A binder for this site on the *Entamoeba* EF-1-gamma C-terminal domain-containing protein faces a mixed chemical problem. Acidic and basic side chains lie among aromatic and aliphatic ones, so covering the nonpolar surface also means finding partners for the polar groups that lose their water.

Target sequence: MTEQEKVATETAEAEAPKVEFNLESWKRLYCNSEITESIPWFFEHFDSEHFTIWFSKYNTPVEMPQRFMVNNLVGGTIQRLDSLSRNGFGSILIFGEQSPYEIEALWVFTGHELPKEFTDCADTECYDTRKMDLNNEADKVIIKEFLAWEGDFGGRKNPDGRLFK

Starting nanobody: QVQLVESGGALVQPGGSLRLSCAASGFTVSTATMRWYRQAPGKEREWVAGIGGLLGSKSYEDSVEGRFTISRDDARNTVYLQMNSLKPEDTAVYYCAARRLRRGGYRKIYWGQGTQVTVSS

Backbone model:
């Protein structure tokens, strides 16, 4: 059997133009680069015309006895949102050394509204969710902290969590 | 490969001081959240202090705040825990840990082997 060789070959390694923001490019950079590269890139390239950023707070204290149980709760929520994986990104953090815990999440979605799949998910009824504003300095601090998993977090300590991607 | 090597654990009298070191190789400490944990006999391993990679923020467990200081020497790729006013309750094996968001997204924790601190008269 004879295999045909591609007629058109792209061999040049020219300096690429700036990549427009999209979730695939963001996730690839975030997963493959250090946060010292990826987070500045996020703020420089974020496309507020086609994407929105949201912040969720679990609306009651999380009374589970052990932190790993809260991790499992978060994992279940992420699994139930799987239909959004191609059109969403999330960073979900758990705060606290002992019960009660807090859960807060940063989300990036395509479009100007929360996706129907997000609002239809029963798990998300346990969160109060608001749109974030990149012109607000306090919101920018929260976004940076939730992408880095570092910072003050309003005085809370030692966060750990999960990514939705 | 990622490696963390703790040193500086010793026997010390109450009120004394020690400085623990954690030498890292295989990654740059300023790109990770670096933490100290401790485990006393018969107890769960507990978080003691942390220093953020990107933002450099320091945080401490309540019982050590004001007595312990975490710091980082980027040139030596090393993290320190200065422990002052030591108490018998501080007796534990101390572990260095690195939380690398594996290329910005994946949780991965690397542990050292630990160094013994004993505070006893």

Residues are numbered sequentially along each chain, not by an antibody convention. All structures and outcomes described here are computed predictions, and none has been measured.

In the starting model, the binder's CDR2 loop lies against target Glu150, CDR3 covers target Trp149, and the framework meets target Lys157. Each candidate carries one or more substitutions in the reference, the best design up to that point, and is compared with it.

## Candidate 1: Gly52Tyr

Gly52 in CDR2 only grazes target Glu150. Modeling suggests that Gly52Tyr greatly loosens binding relative to the starting reference. No reliable pose emerges, but a plausible reason is that an aromatic ring cannot fit where there was only a hydrogen.

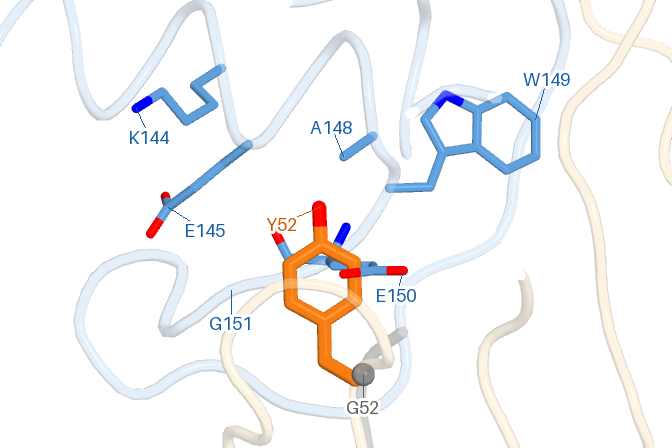
Gly52Tyr overlaid on the reference pose, with the old residue gray, the new one orange, and target residues including Trp149 and Glu150 blue. These views use one predicted model apiece and draw its polar contacts as dashes; the text follows the consensus of the predictions, so the two can differ.

## Candidate 2: Thr31Gly/Ala32Lys

In CDR1, Thr31 rests against target Glu34, and Ala32 brushes target Glu150. With both replaced, predicted binding deteriorates sharply, and the binder cannot be placed with confidence. Lost threonine packing or crowding by lysine could be responsible; nearby acids do not guarantee that a positive charge will suit.

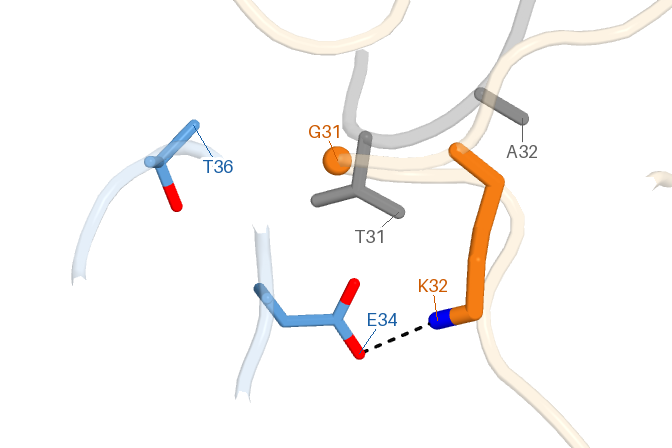
Thr31Gly/Ala32Lys beside target Glu34 and Thr36.

## Candidate 3: Ser57Asp/Ser59Asp/Arg103Leu

In CDR2, Ser57 lies against target Gly151 and Ser59 has no steady partner, while Arg103 in CDR3 just reaches target Cys31. The variant shows reduced predicted binding, and its pose is uncertain. Two new carboxylates may be repelled by the acidic target loop around Glu150, although their effect cannot be separated from the loss of arginine.

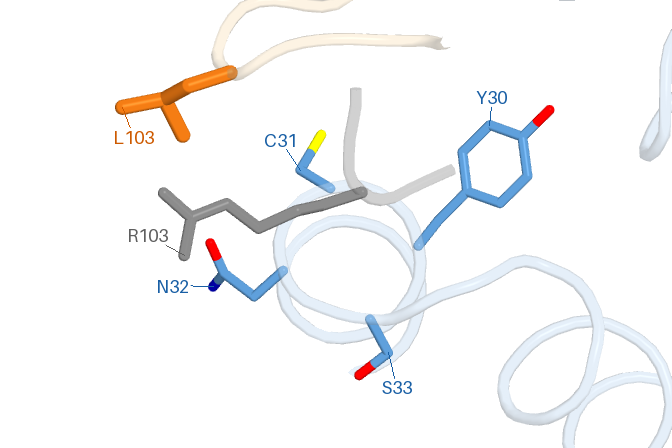
Arg103Leu overlaid on the reference pose, near target Cys31 and Asn32.

## Candidate 4: Arg107Pro

Arg107 in CDR3 lies on target Trp149 and forms a salt bridge with target Asp160. What is modeled here is its replacement by proline, which appears to enhance binding.

Proline gives up the salt bridge but keeps the tryptophan contact. Elsewhere, binder Trp47 gains a hydrogen bond to target Asn158, and binder Arg102 a salt bridge with target Glu34. The ring may stiffen CDR3 while offering the indole a nonpolar face. This candidate becomes the reference.

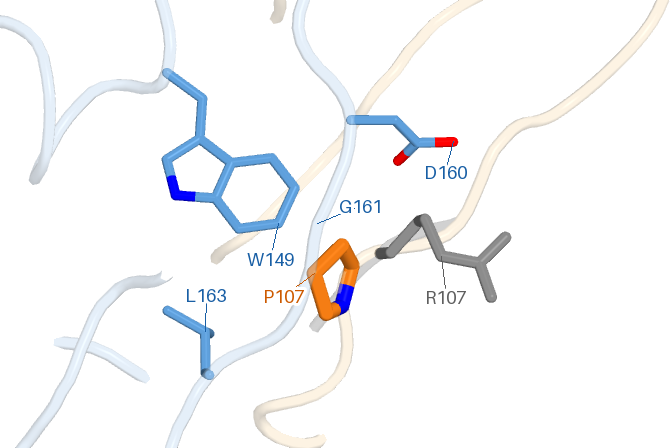
Arg107Pro with target Trp149, Asp160 and Leu163.

## Candidate 5: Gly53Asn

Gly53 in CDR2 hydrogen-bonds through its backbone to target Glu150. Binding after Gly53Asn is predicted to be far weaker, with no dependable pose. Asparagine could in principle keep a backbone bond, so the contacts leave this result unexplained.

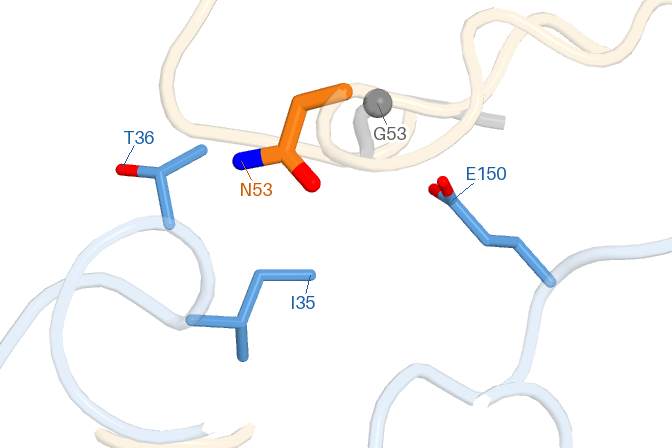
Gly53Asn near target Ile35, Thr36 and Glu150.

## Candidate 6: Arg99Ile

Arg99 in CDR3 leans on target Trp149 and pairs with target Asp160. The model suggests that Arg99Ile loosens binding severely, and it settles on no clear arrangement. Isoleucine preserves hydrocarbon surface, but probably cannot replace arginine's reach and hydrogen-bonding tip.

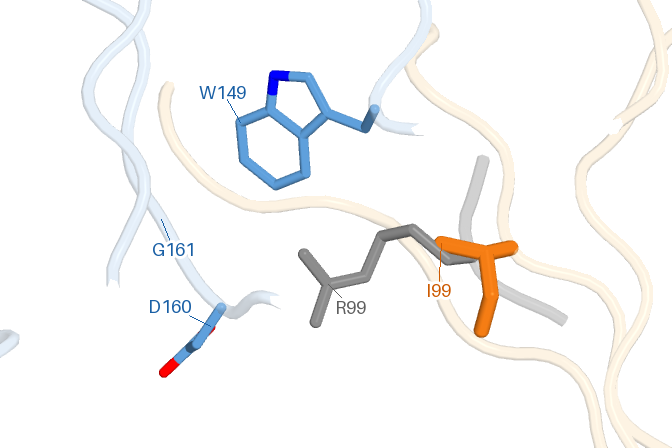
Arg99Ile with target Trp149, Asp160 and Gly161.

## Candidate 7: Gly53Asn/Leu54Asn/Pro107Tyr

The backbones of binder Gly53 and Leu54 both bond to target Glu150. The leucine also covers target Thr36 and Ile39, and binder Pro107 meets target Trp149. Relative to the reference, computed binding deteriorates greatly, leaving no trustworthy pose. A polar amide may suit the leucine's nonpolar patch poorly, but Gly53Asn is already damaging alone, so the other substitutions cannot be judged.

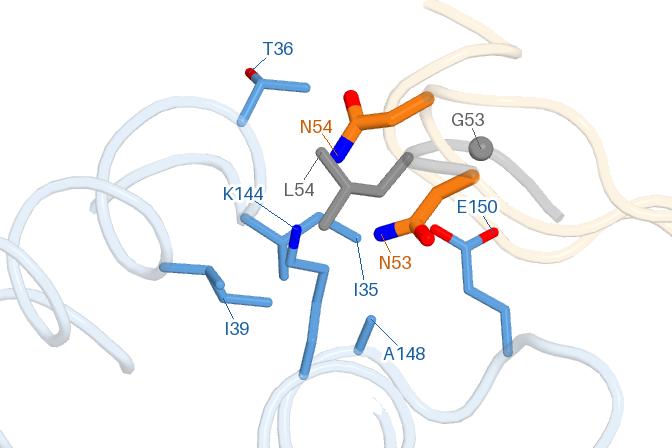
Gly53Asn/Leu54Asn overlaid on the reference pose, with target Thr36, Ile39 and Glu150.

## Candidate 8: Ser57Gly/Arg100Lys

Binder Ser57 contacts target Gly151, whereas Arg100 in CDR3 only skims target Glu34 in this reference. The variant shows much reduced predicted binding and an unresolved pose. Glycine may make CDR2 too flexible, or lysine may replace arginine poorly, but such modest contacts do not explain so large a loss.

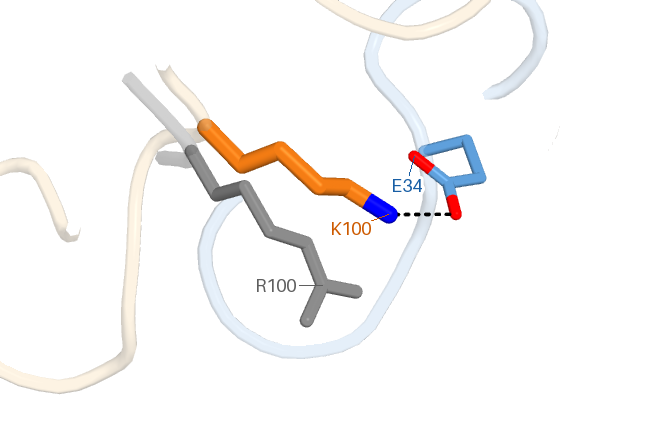
Arg100Lys beside target Glu34.

## Candidate 9: Leu101Ile

Leu101 in CDR3 sits against target Ala148 and Trp149. The change modeled here, Leu101Ile, appears to impair binding greatly, and no pose is well supported. The two residues are isomers, so shape is a likelier cause than hydrophobicity: branching next to the backbone may be awkward in this particular reference.

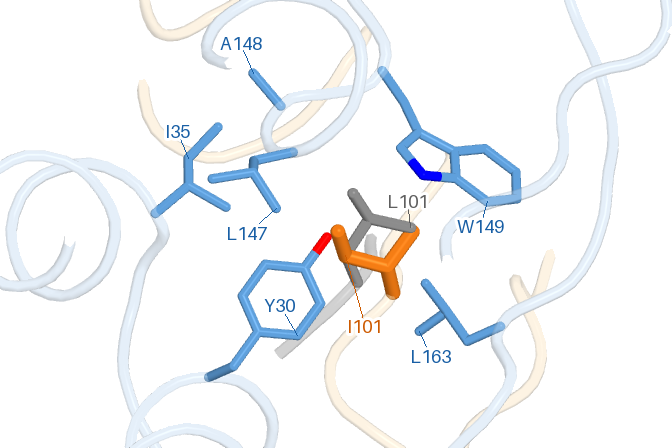
Leu101Ile among target Tyr30, Ala148, Trp149 and Leu163.

## Candidate 10: Arg35Glu

Arg35 in CDR1 donates hydrogen bonds to target Asn158 and the backbone of target Pro159. Binding after Arg35Glu is expected to be far weaker, and the geometry is uncertain. Beyond removing those bonds, the substitution would bring a negative charge toward a backbone carbonyl and target Asp160, which may be the greater penalty.

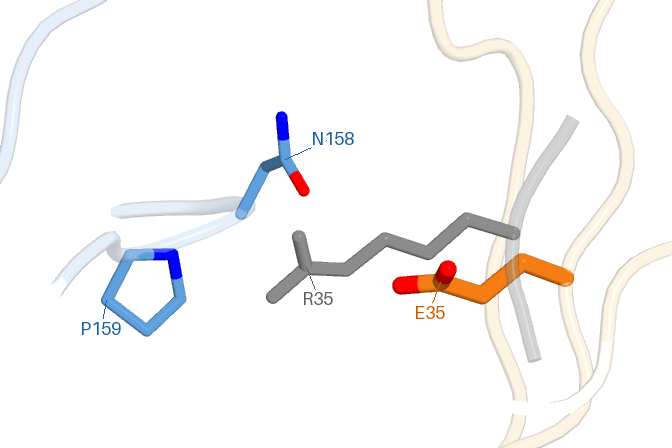
Arg35Glu with target Asn158 and Pro159.

## Candidate 11: Arg99Asn

This candidate puts a small amide in place of binder Arg99, which spans target Trp149 and Asp160. Modeling suggests that Arg99Asn greatly loosens binding, and no credible pose results. Polarity alone seems to serve no better than isoleucine's hydrophobicity, perhaps because both replacements are short and uncharged.

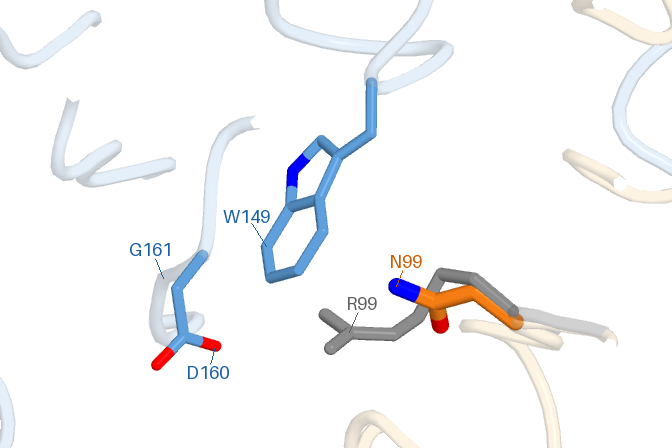
Arg99Asn near target Trp149, Asp160 and Gly161.

## Candidate 12: Arg35Ser/Ser57Thr/Leu101Ile

Each CDR changes here. Binder Arg35 bonds to target Asn158 and Pro159, Ser57 touches target Gly151, and Leu101 meets target Ala148 and Trp149. Relative to the reference, predicted binding improves.

Ser35 has no steady target contact, and Thr57 stays on target Gly151. Ile101 keeps leucine's partners and adds target Tyr30, while binder Tyr106 settles against target Arg162. The Arg35 hydrogen bonds thus seem dispensable here. Since Leu101Ile alone is strongly unfavorable, its companions may let the loops adjust around it, although no single substitution can take the credit. All three enter the reference.

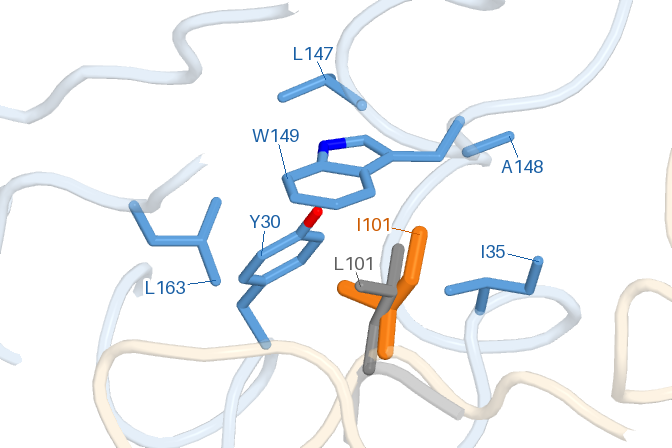
Leu101Ile in the triple variant, with target Tyr30, Ala148 and Trp149.

## Candidate 13: Gly52His/Leu54Met/Arg99Tyr

Binder Gly52 grazes target Glu150, to which Leu54 makes a backbone bond while covering target Ile35, Thr36, Ile39 and Lys144. Binder Arg99 lies on target Trp149 and now bonds to the backbone of target Pro159. The variant shows greatly reduced predicted binding and no reliable pose. Crowding at position 52 and loss of the arginine would both agree with earlier candidates; methionine's part is unknown.

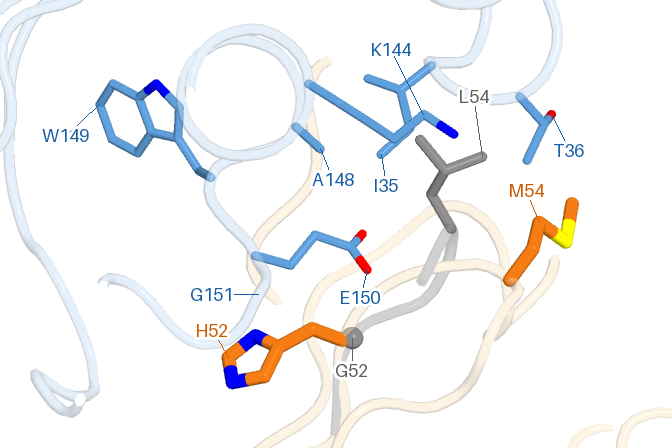
Gly52His/Leu54Met overlaid on the reference pose, near target Ile35, Lys144 and Glu150.

## Candidate 14: Gly53His/Leu55Phe

Gly53 and Leu55 in CDR2 both make backbone bonds to target Glu150, and the leucine also rests on that residue and target Lys144. Modeled together, the substitutions appear to leave binding about the same.

Both backbone bonds survive. His53 reaches target Ile35, Phe55 keeps target Glu150 but loses Lys144, and binder Thr57 trades target Gly151 for packing and hydrogen bonds with Glu150. Gains and losses may cancel. Histidine's fit also argues against size alone as the problem with Gly53Asn. Neither substitution is carried forward.

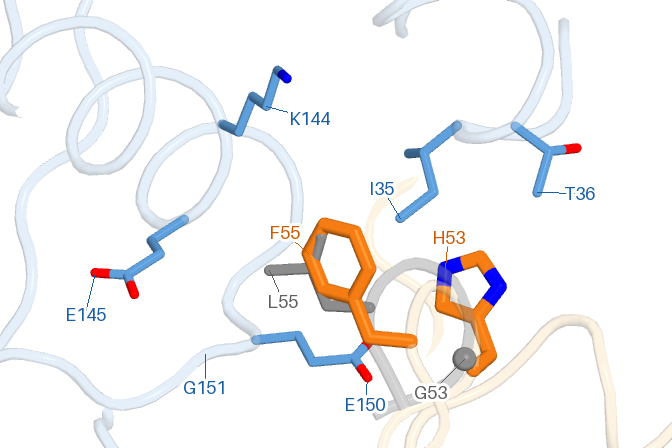
Gly53His/Leu55Phe with target Ile35, Lys144 and Glu150.

## Candidate 15: Gly104Ser/Ile109Tyr

In CDR3, the Gly104 backbone bonds to target Lys165, and Ile109 has no steady target contact. Binding after Gly104Ser/Ile109Tyr is predicted to be stronger.

The new residues make only glancing contacts, Ser104 with target Lys165 and Tyr109 with target Pro159 and Asp160. Elsewhere in the loop, Arg99 gains a hydrogen bond to the backbone of target Trp149, Ile101 reaches target Leu163, and Arg103 bonds to target Asn32. The benefit may therefore be indirect, arising from a better-seated CDR3. Both substitutions join the reference.

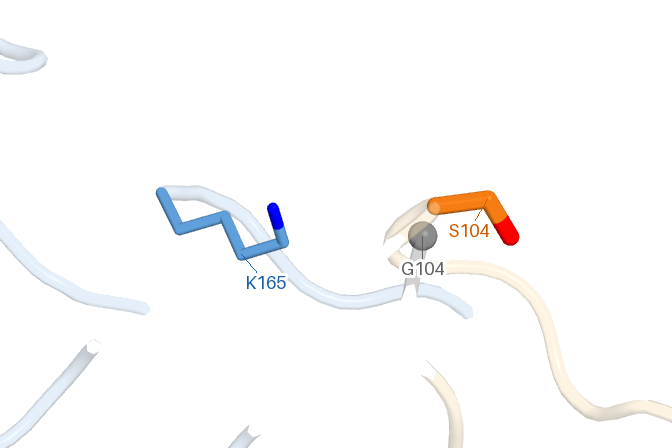
Gly104Ser beside target Lys165.

## Candidate 16: Leu55Asn/Thr57Ser/Gly105Gln

Binder Leu55 covers target Lys144 and Glu150, with a backbone bond to the latter, and Thr57 touches target Gly151. Gly105 in CDR3 pairs backbone to backbone with target Leu163. The modeled complex suggests that the three substitutions loosen binding.

Gln105 keeps the backbone pairing and adds packing and a hydrogen bond with target Arg162, while binder Thr31 and Thr33 gain contacts with target Thr36 and Glu150, respectively. However, Asn55 disengages, Ser57 scarcely reaches target Gly151, and binder Ile101 loses target Leu163. The poorer fit of CDR2 plausibly outweighs the additions, and the reference is retained.

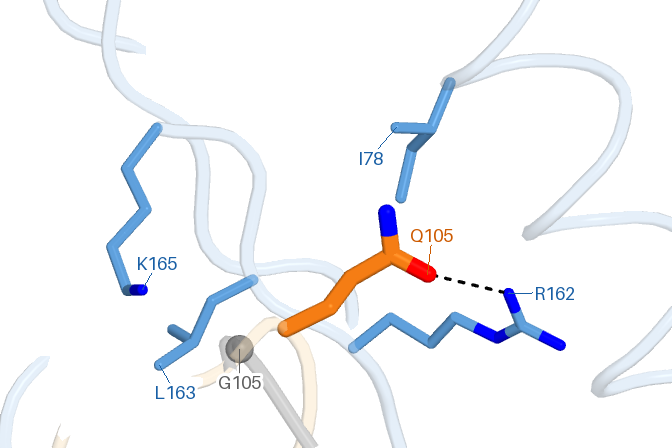
Gly105Gln with target Arg162, Leu163 and Lys165.

## Candidate 17: Arg99Val

Binder Arg99 now lies on target Trp149 and hydrogen-bonds to the backbones of that residue and target Pro159. With Arg99Val, predicted binding deteriorates greatly. Valine makes no steady target contact, binder Leu55 loses its packing against target Lys144 and Glu150, and binder Ile101 leaves target Tyr30. The spread of these losses suggests that arginine's long reach helps position both loops.

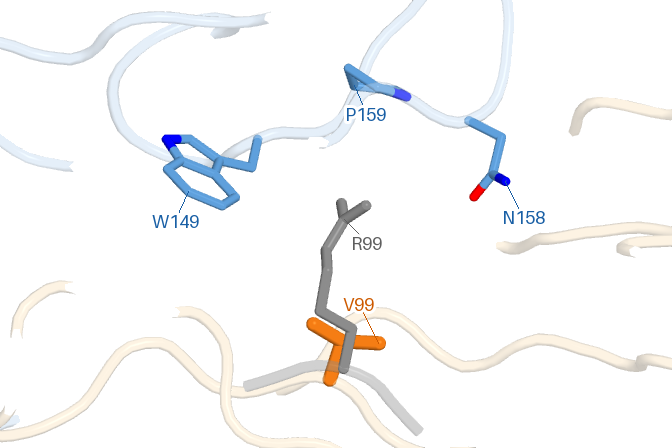
Arg99Val with target Trp149, Asn158 and Pro159.

## The resulting design and the needs of the site

The best design is candidate 15, which carries Arg35Ser/Ser57Thr/Leu101Ile/Gly104Ser/Arg107Pro/Ile109Tyr. It is predicted to bind far better than the starting nanobody, although confidence in its modeled interface is only moderate.

Final sequence: QVQLVESGGALVQPGGSLRLSCAASGFTVSTATMSWYRQAPGKEREWVAGIGGLLGTKSYEDSVEGRFTISRDDARNTVYLQMNSLKPEDTAVYYCAARRIRRSGYPKYYWGQGTQVTVSS

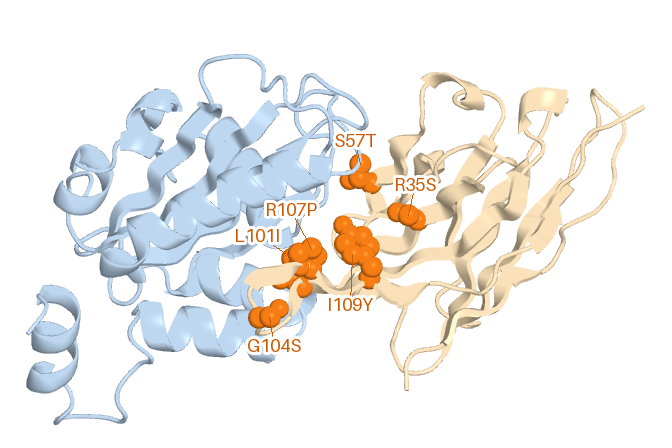
The final complex, with the target pale blue, the binder pale orange, and side chains that differ from the start as orange spheres.

The predictions favor a binder that gathers CDR3 around target Trp149, using arginine at 99, an aliphatic side chain at 101 and proline at 107. That proline is the only individually isolated gain, and isoleucine at 101 is favored only alongside other substitutions. Binder Arg100, Arg103, Gly105 and Tyr106 add polar contacts with target Glu34, Asn32, Leu163 and Arg162, respectively.

In CDR2, the favored arrangement directs the backbone of residues 53 to 55 toward target Glu150, with nonpolar side chains at 54 and 55 and threonine at 57. Framework Trp47, Tyr60, Asp62 and Glu65 engage target Lys157, though these positions remain untested.

The predictions argue against replacing Arg99, adding bulk at 52, or placing asparagine at 53 or glutamate at 35. Less certainly, because the evidence comes from combinations, they disfavor acids at 57 and 59 and small polar replacements for the CDR2 leucines.